# Reading an antibody interface with an Asp23/Gls24 family protein

The target was an Asp23/Gls24 family envelope stress response protein from Pseudonocardia, possibly a single domain of it, and the binder was an antibody Fv.

Target sequence: MTEVRYHVGERLLARLAARHARQVPGVAGLHPAGATARVEGGSAEVALAIVTRLGYNCRDVAVAVQRAVGGALTRYTGLDVRVRVTITDVLLD

Starting design: VH: QVQLLESGAVLARPGTSVKISCKASGFTITDYDIHWVKQRPGQGLEWIGGNNVAFGLAMYDPKFQGRVTITADTSTSTVFMELSSLRSEDTAVYYCAREDPPPFAYWGQGTLVTVSS VL: DIQMTQSPSSLSASVGDRVTITCKASQDIGDYLSWYQQKPEKAPKSLIYYAKKLQDGVPSRFSGSGSGTDYTLTISSLQPEDFATYYCLQTRLYPLTFGGGTKVEIK

Computed backbone of the complex, before any changes:
């Protein structure tokens, strides 16, 4: 197993992560460039910057995003996936 | 309302193929993974595979890899499962289901496929 | 592949009984475990997800517990409408795998 392919895989992982994050109730969207992934060895780290909707508990939304994205990406890749979620804004409408 | 409407029951002969449709309404199929689940009469549930429509990715249980093809047509909001080289043990109800967070919150009504000589 | 061993395969219980159903995974599934109820000739219905979270609209007599490889569905006071077959599903890794099912009969 080589490390060279990770750059191509990282863009795809980031796109998959963003897509799954948007499915979570209370996520209004992502901050621009708000999904990144880094793959090293048998693990991946994913960072998501999300915007939440007013009326949702921000901590609950962040945990739900972490679980949904972590679960999906682990299934696709077999890697040990860790997800960090940052809430950058709340959509008031 | 979210709905998954499957095609009608099929009577098929061994060695032929069947293609089942799952028409989605109330949501955009590129936003969710759609899965297929088999249930033989009087038996348990068995996952066949799933389709990430947005990325054109299909995943299959190895037991079905090579006989099953899952595809989608976004213009008709429909997901398909085709099962080839039919055998008697393929007699079953086939469900489509949408993977939500949480998993499998919405199911089709099921399609009975009967394989007999 | 992750094997899910569900037990018992069937049980009979009286209205008001506490019923427990277990699923054991062949490896750690990190609480990516859901429970479904299926009545005859109907599609399955979601009960519990992420091991412990109750699906909206599901009566509070249903609960999920466990972690790692061992998970339990509990019905605290069995009702006549709970006659059904129950399945667990792991969603940690592909291929997704169901437990073998537990048929609950009310007597």
């Amino acid at each position: 197993m080589t490390e060279v392919r990770y750059h191509v895989g990282e863009r795809l992982l980031a796109r998959l992560a963003a897509r799954h994050a948007r499915q979570v109730p209370g996520v209004a969207g992502l901050h621009p460039a708000g999904a990144t992934a880094r793959v090293e060895g048998g693990s991946a780290e994913v960072a998501l910057a999300i915007v939440t909707r007013l009326g949702y508990n921000c901590r609950d939304v962040a945990v739900a995003v972490q679980r949904a994205v972590g679960g999906a990406l682990t299934r696709y890749t077999g890697l040990d996936v860790r997800v960090r979620v940052t809430i950058t804004d709340v959509l008031l409408d | 309302q979210v709905q998954l409407l499957e095609s009608g029951a099929v009577l098929a002969r061994p060695g032929t193929s069947v293609k089942i449709s799952c028409k989605a309404s109330g949501f955009t199929i590129t936003d969710y993974d759609i899965h297929w689940v088999k249930q033989r009469p009087g038996q348990g549930l068995e996952w066949i595979g799933g389709n990430n429509v947005a990325f054109g990715l299909a995943m299959y249980d190895p037991k079905f890899q090579g006989r099953v093809t899952i595809t989608a047509d976004t213009s008709t909001s429909t997901v398909f499962m085709e099962l080839s080289s039919l055998r008697s043990e393929d007699t079953a109800v086939y469900y489509c289901a949408r993977e939500d967070p949480p998993p499998f919150a919405y199911w089709g009504q099921g399609t009975l496929v009967t394989v007999s000589s | 592949d992750i094997q899910m061993t569900q037990s018992p395969s069937s049980l009979s219980a009286s209205v008001g009984d506490r019923v427990t159903i277990t699923c054991k995974a062949s490896q750690d599934i990190g609480d990516y475990l859901s429970w479904y109820q299926q009545k005859p000739e109907k599609a399955p219905k979601s009960l519990i997800y992420y091991a412990k979270k109750l699906q909206d609209g599901v009566p509070s007599r249903f609960s999920g517990s466990g972690s790692g490889t061992d998970y339990t569905l509990t019905i605290s006071s069995l009702q006549p409408e709970d006659f059904a077959t129950y399945y667990c599903l792991q969603t940690r890794l592909y291929p997704l795998t169901f437990g073998g099912g537990t048929k609950v009969e009310i007597k």

Numbering runs sequentially along each chain, without an antibody scheme. All structures and outcomes were computed predictions, and none was checked by experiment.

The site was largely helical, spanning target Leu12 to Val24 and Ala64 to Tyr76. The heavy chain covered the first stretch and reached into the second, where the light chain sat. Heavy-chain Asp33 formed a salt bridge with target Arg19, as did heavy-chain Glu99 with target Arg75. Each mutant was built on and compared with the reference, meaning the best design so far.

## 1. Light-chain Tyr94 to Phe

Light-chain Tyr94, in CDR-L3, lay against target Arg75 and Tyr76. The bottom line on changing it to Phe was that predicted binding stayed about the same, so the starting design remained the reference.

Phe kept both contacts, although heavy-chain Asn52 lost its hydrogen bond to target Tyr76. In this background, the ring apparently sufficed without its hydroxyl.

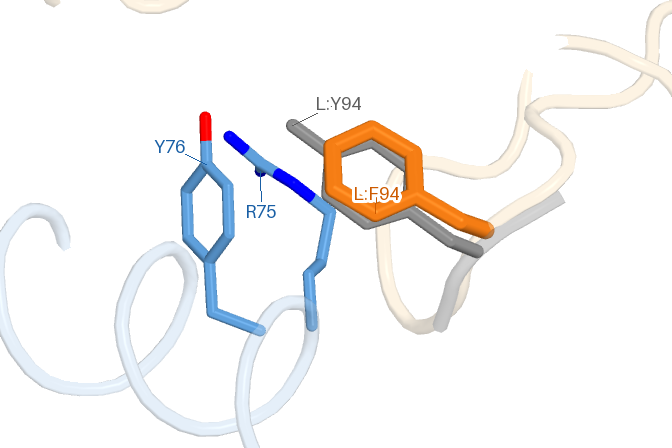
Light-chain Tyr94 to Phe, with the old side chain in gray, the new one in orange, and target Arg75 and Tyr76 in blue. Here and below, any dashes link polar atoms that lie close in one sampled model; the discussion ignores those that don't recur across predictions.

## 2. Light-chain Tyr50 to Trp

In CDR-L2, light-chain Tyr50 rested on target Arg67. The mutant carrying Trp there far outperformed the reference in predicted binding, and the substitution was carried forward.

Trp retained the contact and also reached target Ala64 and Ala68. These alanines lie a helical turn apart, and their small side chains probably left a shallow nonpolar patch that the larger indole could cover.

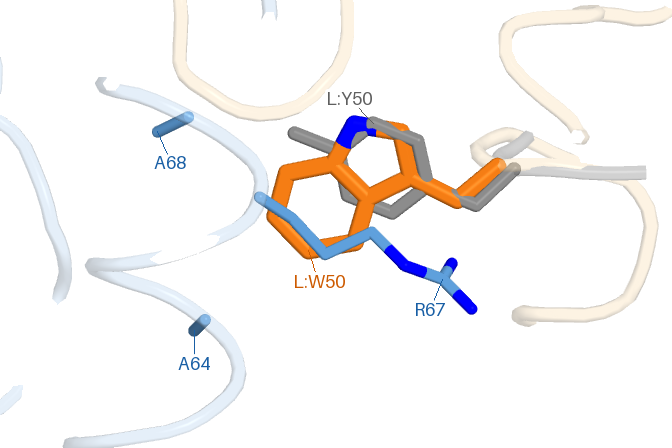
Light-chain Tyr50 to Trp, with target Ala64, Arg67 and Ala68.

## 3. Light-chain Tyr94 to Asp

The ring of light-chain Tyr94 contacted target Arg75 and Tyr76. Binding was evaluated with Asp in its place, and the prediction was far worse.

The mutant could not be placed confidently on the target, so no contacts could explain the result. A nearby arginine was evidently not enough to make an acid suitable.

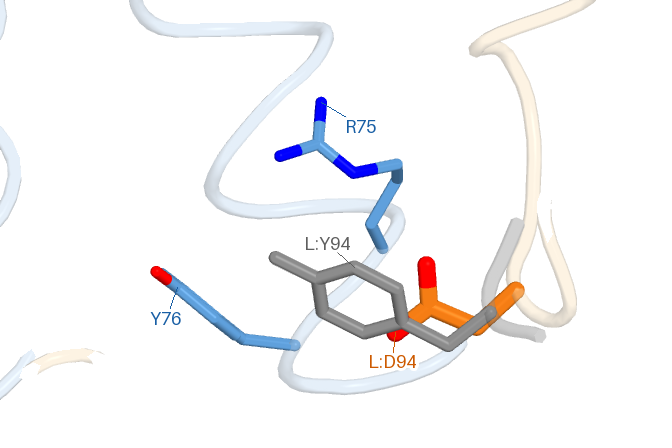
Light-chain Tyr94 to Asp, with target Arg75 and Tyr76.

## 4. Heavy-chain Pro102 to Asn

Heavy-chain Pro102, in CDR-H3, had no consistent contact with the target. With Asn there, predicted binding improved, and this mutant became the reference.

Asn made no consistent contact either, and light-chain Tyr94 lost touch with target Tyr76, so the contacts did not explain the gain. Removing proline's backbone constraint may have let the loop settle more favorably.

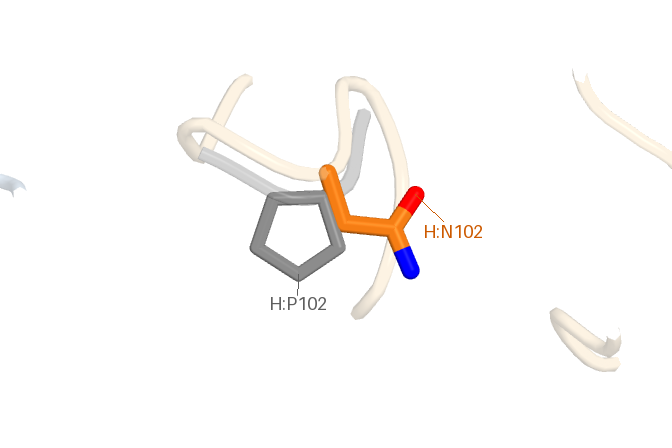
Heavy-chain Pro102 to Asn, with no target residue near enough to draw.

## 5. Heavy-chain Pro101 to Leu

The neighboring heavy-chain Pro101 nestled against target Gln23, Val24 and Ala68. Here Leu lowered predicted binding.

Leu touched target Val24 and Pro25, giving up Gln23 and Ala68. Heavy-chain Asp31 gained a backbone hydrogen bond to target Arg19, but heavy-chain Phe55 and Leu57 lost contact with target Arg19 and Leu16, respectively. The compact proline probably fitted better between the two stretches of the site.

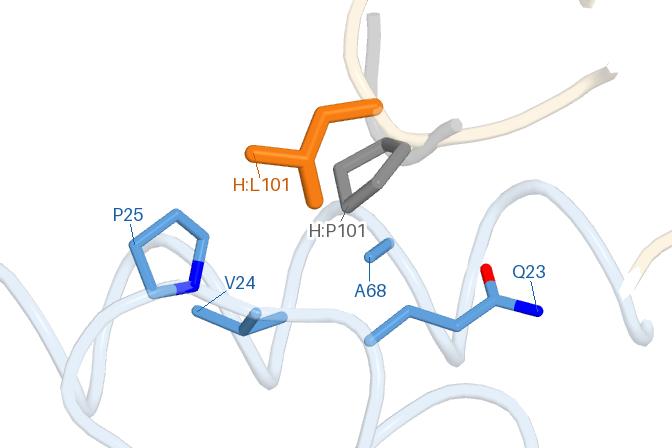
Heavy-chain Pro101 to Leu, with target Gln23, Val24, Pro25 and Ala68.

## 6. Light-chain Tyr94 to Phe, in a new background

With light-chain Trp50 and heavy-chain Asn102 in place, light-chain Tyr94 leaned only on target Arg75. The bottom line on Phe this time was much poorer predicted binding.

Phe touched target Arg75 and Tyr76, while heavy-chain Leu57 lost target Leu16. Those changes hardly explained so large a drop. The same substitution had been neutral in mutant 1, a warning that tolerance can depend on the rest of the binder.

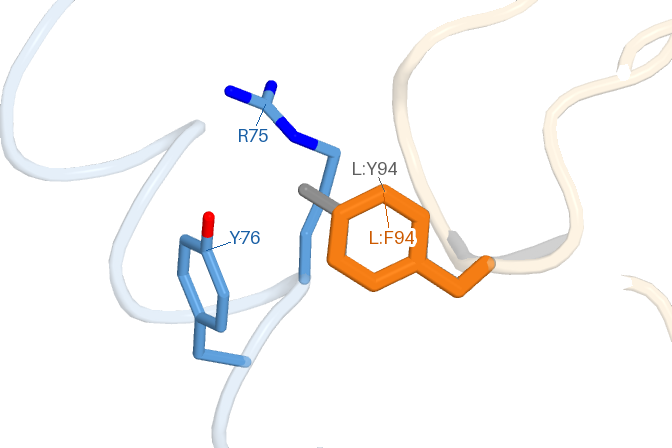
Light-chain Tyr94 to Phe, beside target Arg75 and Tyr76.

## 7. Light-chain Trp50 to Tyr

Light-chain Trp50 covered target Ala64, Arg67 and Ala68. The mutant restoring the original Tyr fell far short of the reference in predicted binding.

Tyr reached only target Arg67, and heavy-chain Leu57 lost target Tyr76. This mirrored mutant 2 and strengthened the inference that covering the alanines mattered, even with heavy-chain Asn102 present.

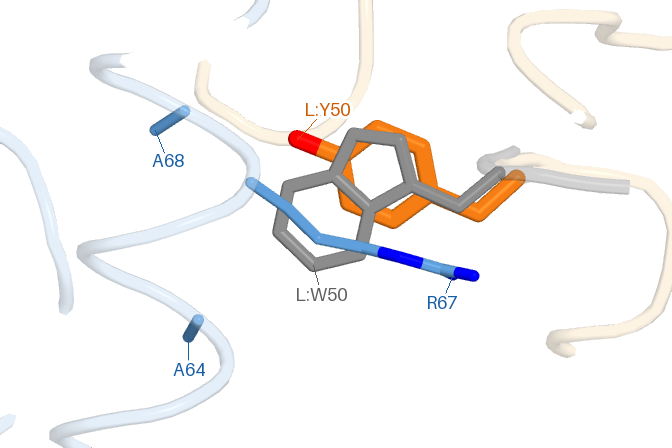
Light-chain Trp50 to Tyr, with target Ala64, Arg67 and Ala68.

## 8. Heavy-chain Asp31 to Thr

Heavy-chain Asp31, in CDR-H1, made a backbone hydrogen bond to target Gln23. When Thr was evaluated there, it hurt predicted binding.

Thr kept that bond and added a backbone hydrogen bond to target Arg19, so the contacts did not account for the loss. Perhaps the negative charge of Asp had suited this arginine-rich surface even without a salt bridge.

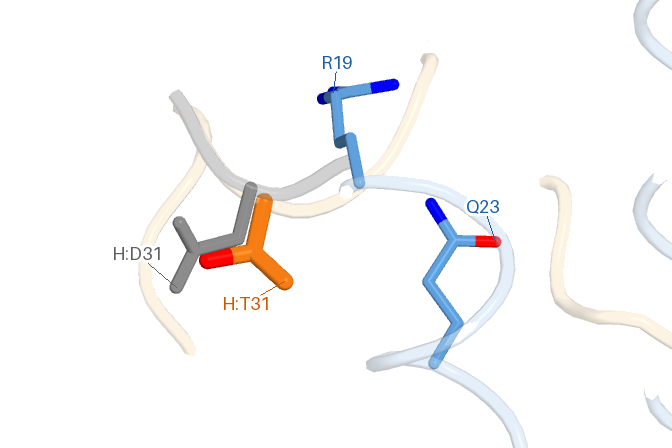
Heavy-chain Asp31 to Thr, with target Arg19 and Gln23.

## 9. Heavy-chain Asn52 to Asp

In CDR-H2, heavy-chain Asn52 hydrogen-bonded to target Tyr76. With the similarly sized but charged Asp, predicted binding worsened.

Asp traded that bond for a salt bridge to target Arg19. Heavy-chain Thr30 and Tyr32 lost their backbone hydrogen bonds to that arginine, while heavy-chain Asp31 gained one and light-chain Tyr94 regained target Tyr76. The new charge pair seemingly did not repay the disturbed network.

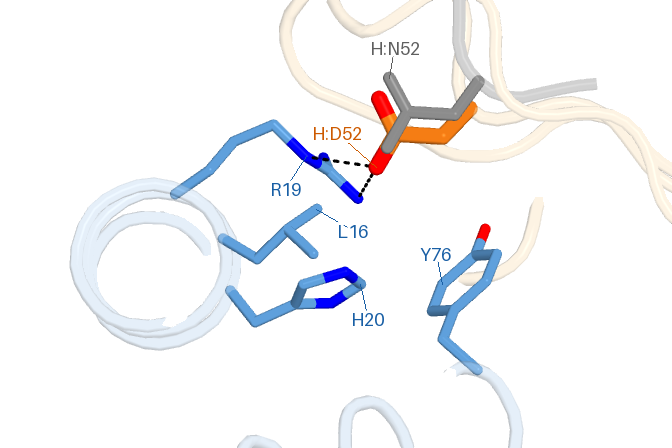
Heavy-chain Asn52 to Asp, with target Leu16, Arg19, His20 and Tyr76.

## 10. Heavy-chain Asp33 to Trp

Heavy-chain Asp33, in CDR-H1, combined its salt bridge to target Arg19 with a hydrogen bond to target Tyr76. Here Trp sharply lowered predicted binding.

Both interactions gave way to a hydrogen bond with target His20. Heavy-chain Asp31 picked up a salt bridge to target Arg19, but heavy-chain Tyr32, Asn52 and Pro101 lost their respective links to target Arg19, Tyr76 and Ala68. The bulky, uncharged ring probably disrupted a polar cluster connecting both helices.

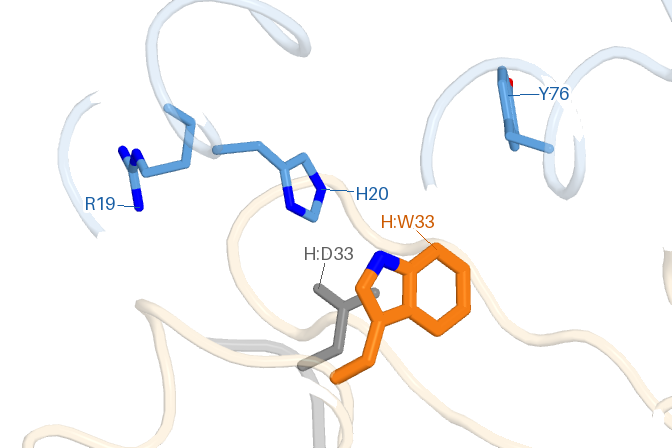
Heavy-chain Asp33 to Trp, with target Arg19, His20 and Tyr76.

## 11. Heavy-chain Asn52 to Tyr

This substitution put a ring where heavy-chain Asn52 had hydrogen-bonded to target Tyr76. The bottom line was poorer predicted binding.

The new Tyr lay against target Tyr76 without the hydrogen bond. Heavy-chain Ala54 gained contact with target Arg19, and heavy-chain Leu57 lost target Leu16. Packing appeared to be an inadequate replacement for the polar interaction.

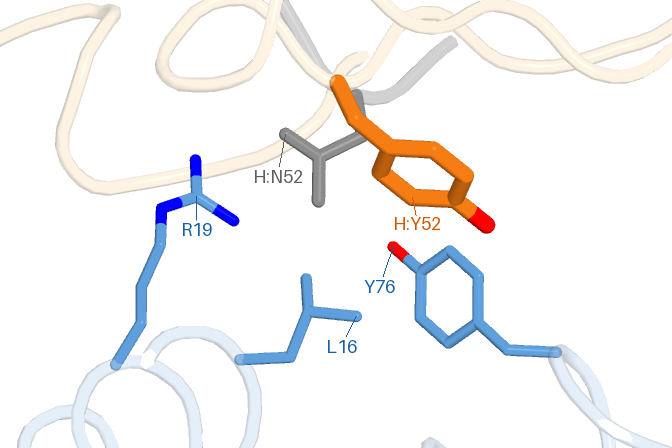
Heavy-chain Asn52 to Tyr, with target Leu16, Arg19 and Tyr76.

## 12. Light-chain Tyr32 to His

Light-chain Tyr32, in CDR-L1, lay over target Gly71 and hydrogen-bonded to the backbone of target Arg67 and Gly71. The mutant carrying His was predicted to bind far less well than the reference.

His only grazed those residues, and heavy-chain Leu57 lost target Leu16. Glycine leaves a helix backbone accessible, and His was probably too short to reach it as Tyr had.

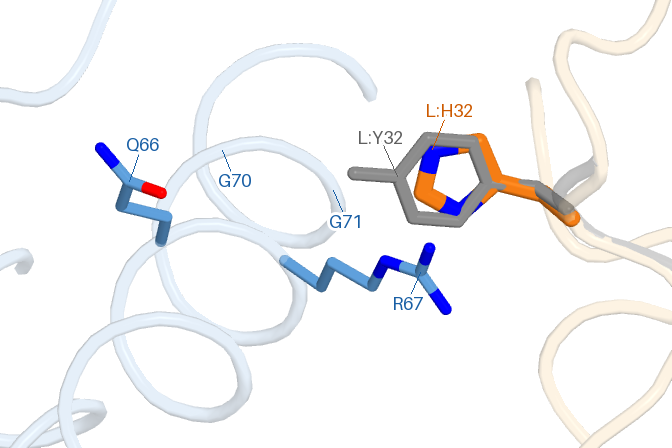
Light-chain Tyr32 to His, with target Gln66, Arg67, Gly70 and Gly71.

## 13. Heavy-chain Asn52 to Leu

Heavy-chain Asn52, the hydrogen-bond partner of target Tyr76, was exchanged for nonpolar Leu. On evaluation, this hurt predicted binding.

Leu merely rested against target Tyr76. Heavy-chain Ala54 gained target Arg19 and light-chain Tyr94 gained target Tyr76, but heavy-chain Leu57 lost target Leu16 and Tyr76. Asp, Tyr and Leu had all forfeited the same hydrogen bond, suggesting that it was what favored Asn.

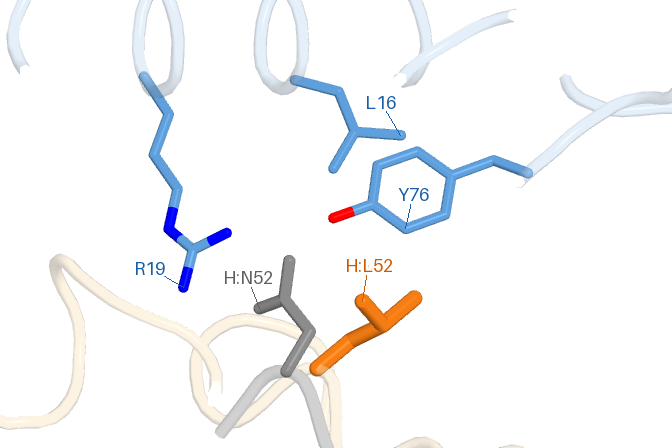
Heavy-chain Asn52 to Leu, with target Leu16, Arg19 and Tyr76.

## 14. Light-chain Arg92 to Tyr

Light-chain Arg92, in CDR-L3, only brushed target Thr74 and Arg75. With Tyr there, predicted binding worsened greatly.

Tyr settled against target Thr74, and light-chain Tyr32 gained packing against target Arg67, which left the decline unexplained. The original Arg may have supported the loop's shape or the binder's local charge balance.

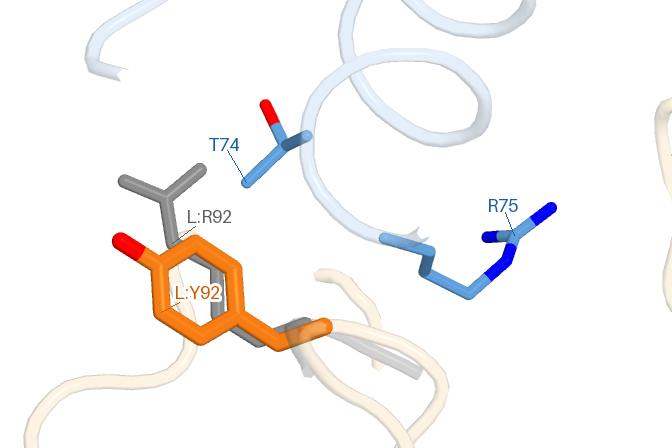
Light-chain Arg92 to Tyr, with target Thr74 and Arg75.

## 15. Heavy-chain Phe55 to Asn

Heavy-chain Phe55, in CDR-H2, lay across target Arg15, Leu16 and Arg19. Here Asn lowered predicted binding by a wide margin.

Asn found no lasting contact, and heavy-chain Leu57 and Pro101 lost target Leu16 and Ala68, respectively. The target's leucine and arginine stems likely formed a nonpolar surface that a small amide could not cover.

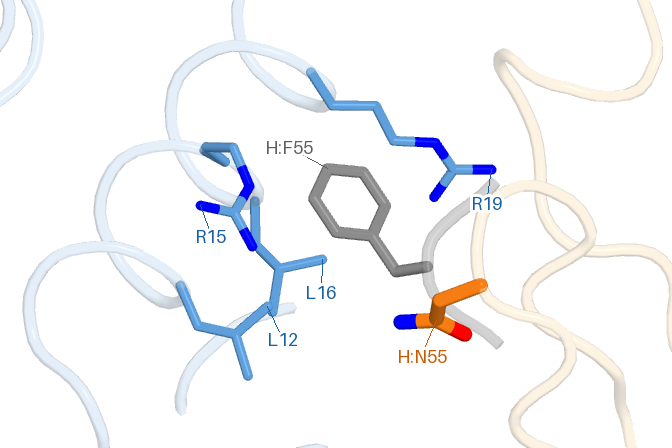
Heavy-chain Phe55 to Asn, with target Leu12, Arg15, Leu16 and Arg19.

## 16. Light-chain Tyr94 to Glu

Light-chain Tyr94, resting on target Arg75, was replaced by Glu, an acid with more reach than Asp. The bottom line was far poorer predicted binding.

Glu touched target Arg75 without forming a salt bridge. Heavy-chain Asn52 gained packing against target Tyr76, but heavy-chain Tyr32 and Asp33 lost their bonds to target Arg19, and heavy-chain Pro101 lost target Ala68. Considering Asp and Phe too, the ring may have helped seat the wider interface, with the hydroxyl mattering in the later background.

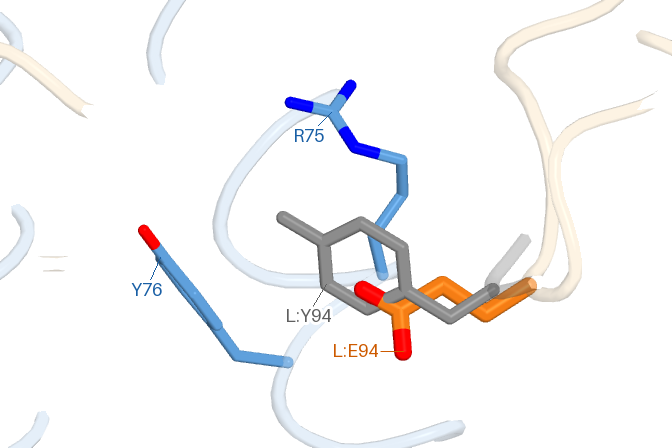
Light-chain Tyr94 to Glu, with target Arg75 and Tyr76.

## The final design and what the target favored

The best design was mutant 4, combining light-chain Tyr50 to Trp with heavy-chain Pro102 to Asn. It was predicted to bind far better than the start, and its interface was modelled with confidence.

Final design: VH: QVQLLESGAVLARPGTSVKISCKASGFTITDYDIHWVKQRPGQGLEWIGGNNVAFGLAMYDPKFQGRVTITADTSTSTVFMELSSLRSEDTAVYYCAREDPNPFAYWGQGTLVTVSS VL: DIQMTQSPSSLSASVGDRVTITCKASQDIGDYLSWYQQKPEKAPKSLIYWAKKLQDGVPSRFSGSGSGTDYTLTISSLQPEDFATYYCLQTRLYPLTFGGGTKVEIK

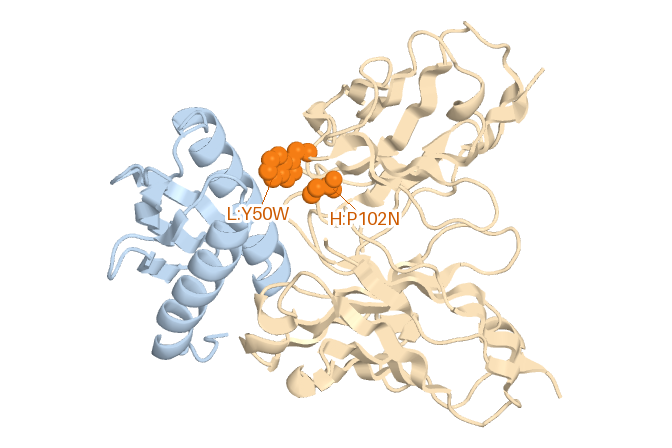
The final complex, with the target in pale blue, the binder in pale orange, and light-chain Trp50 and heavy-chain Asn102 as orange spheres.

On the heavy chain, the predictions favored a compact polar center: acidic Asp33 linking target Arg19 and Tyr76, and neutral Asn52 bonding to that same tyrosine. Around it, they preferred aromatic heavy-chain Phe55 over target Leu16, compact heavy-chain Pro101 between the two stretches, and, for less clear reasons, heavy-chain Asp31 and Asn102. Heavy-chain Thr30, Leu57 and Glu99 and light-chain Thr91 also made contacts but were never varied.

On the light chain, the predictions favored large aromatics: Trp50 over target Ala64 and Ala68, light-chain Tyr32 reaching the backbone at target Gly71, and light-chain Tyr94 against target Arg75. They argued against shrinking these rings, putting Tyr in place of light-chain Arg92, crowding the polar center, or adding acids at light-chain 94 or heavy-chain 52 simply because a target arginine lay nearby.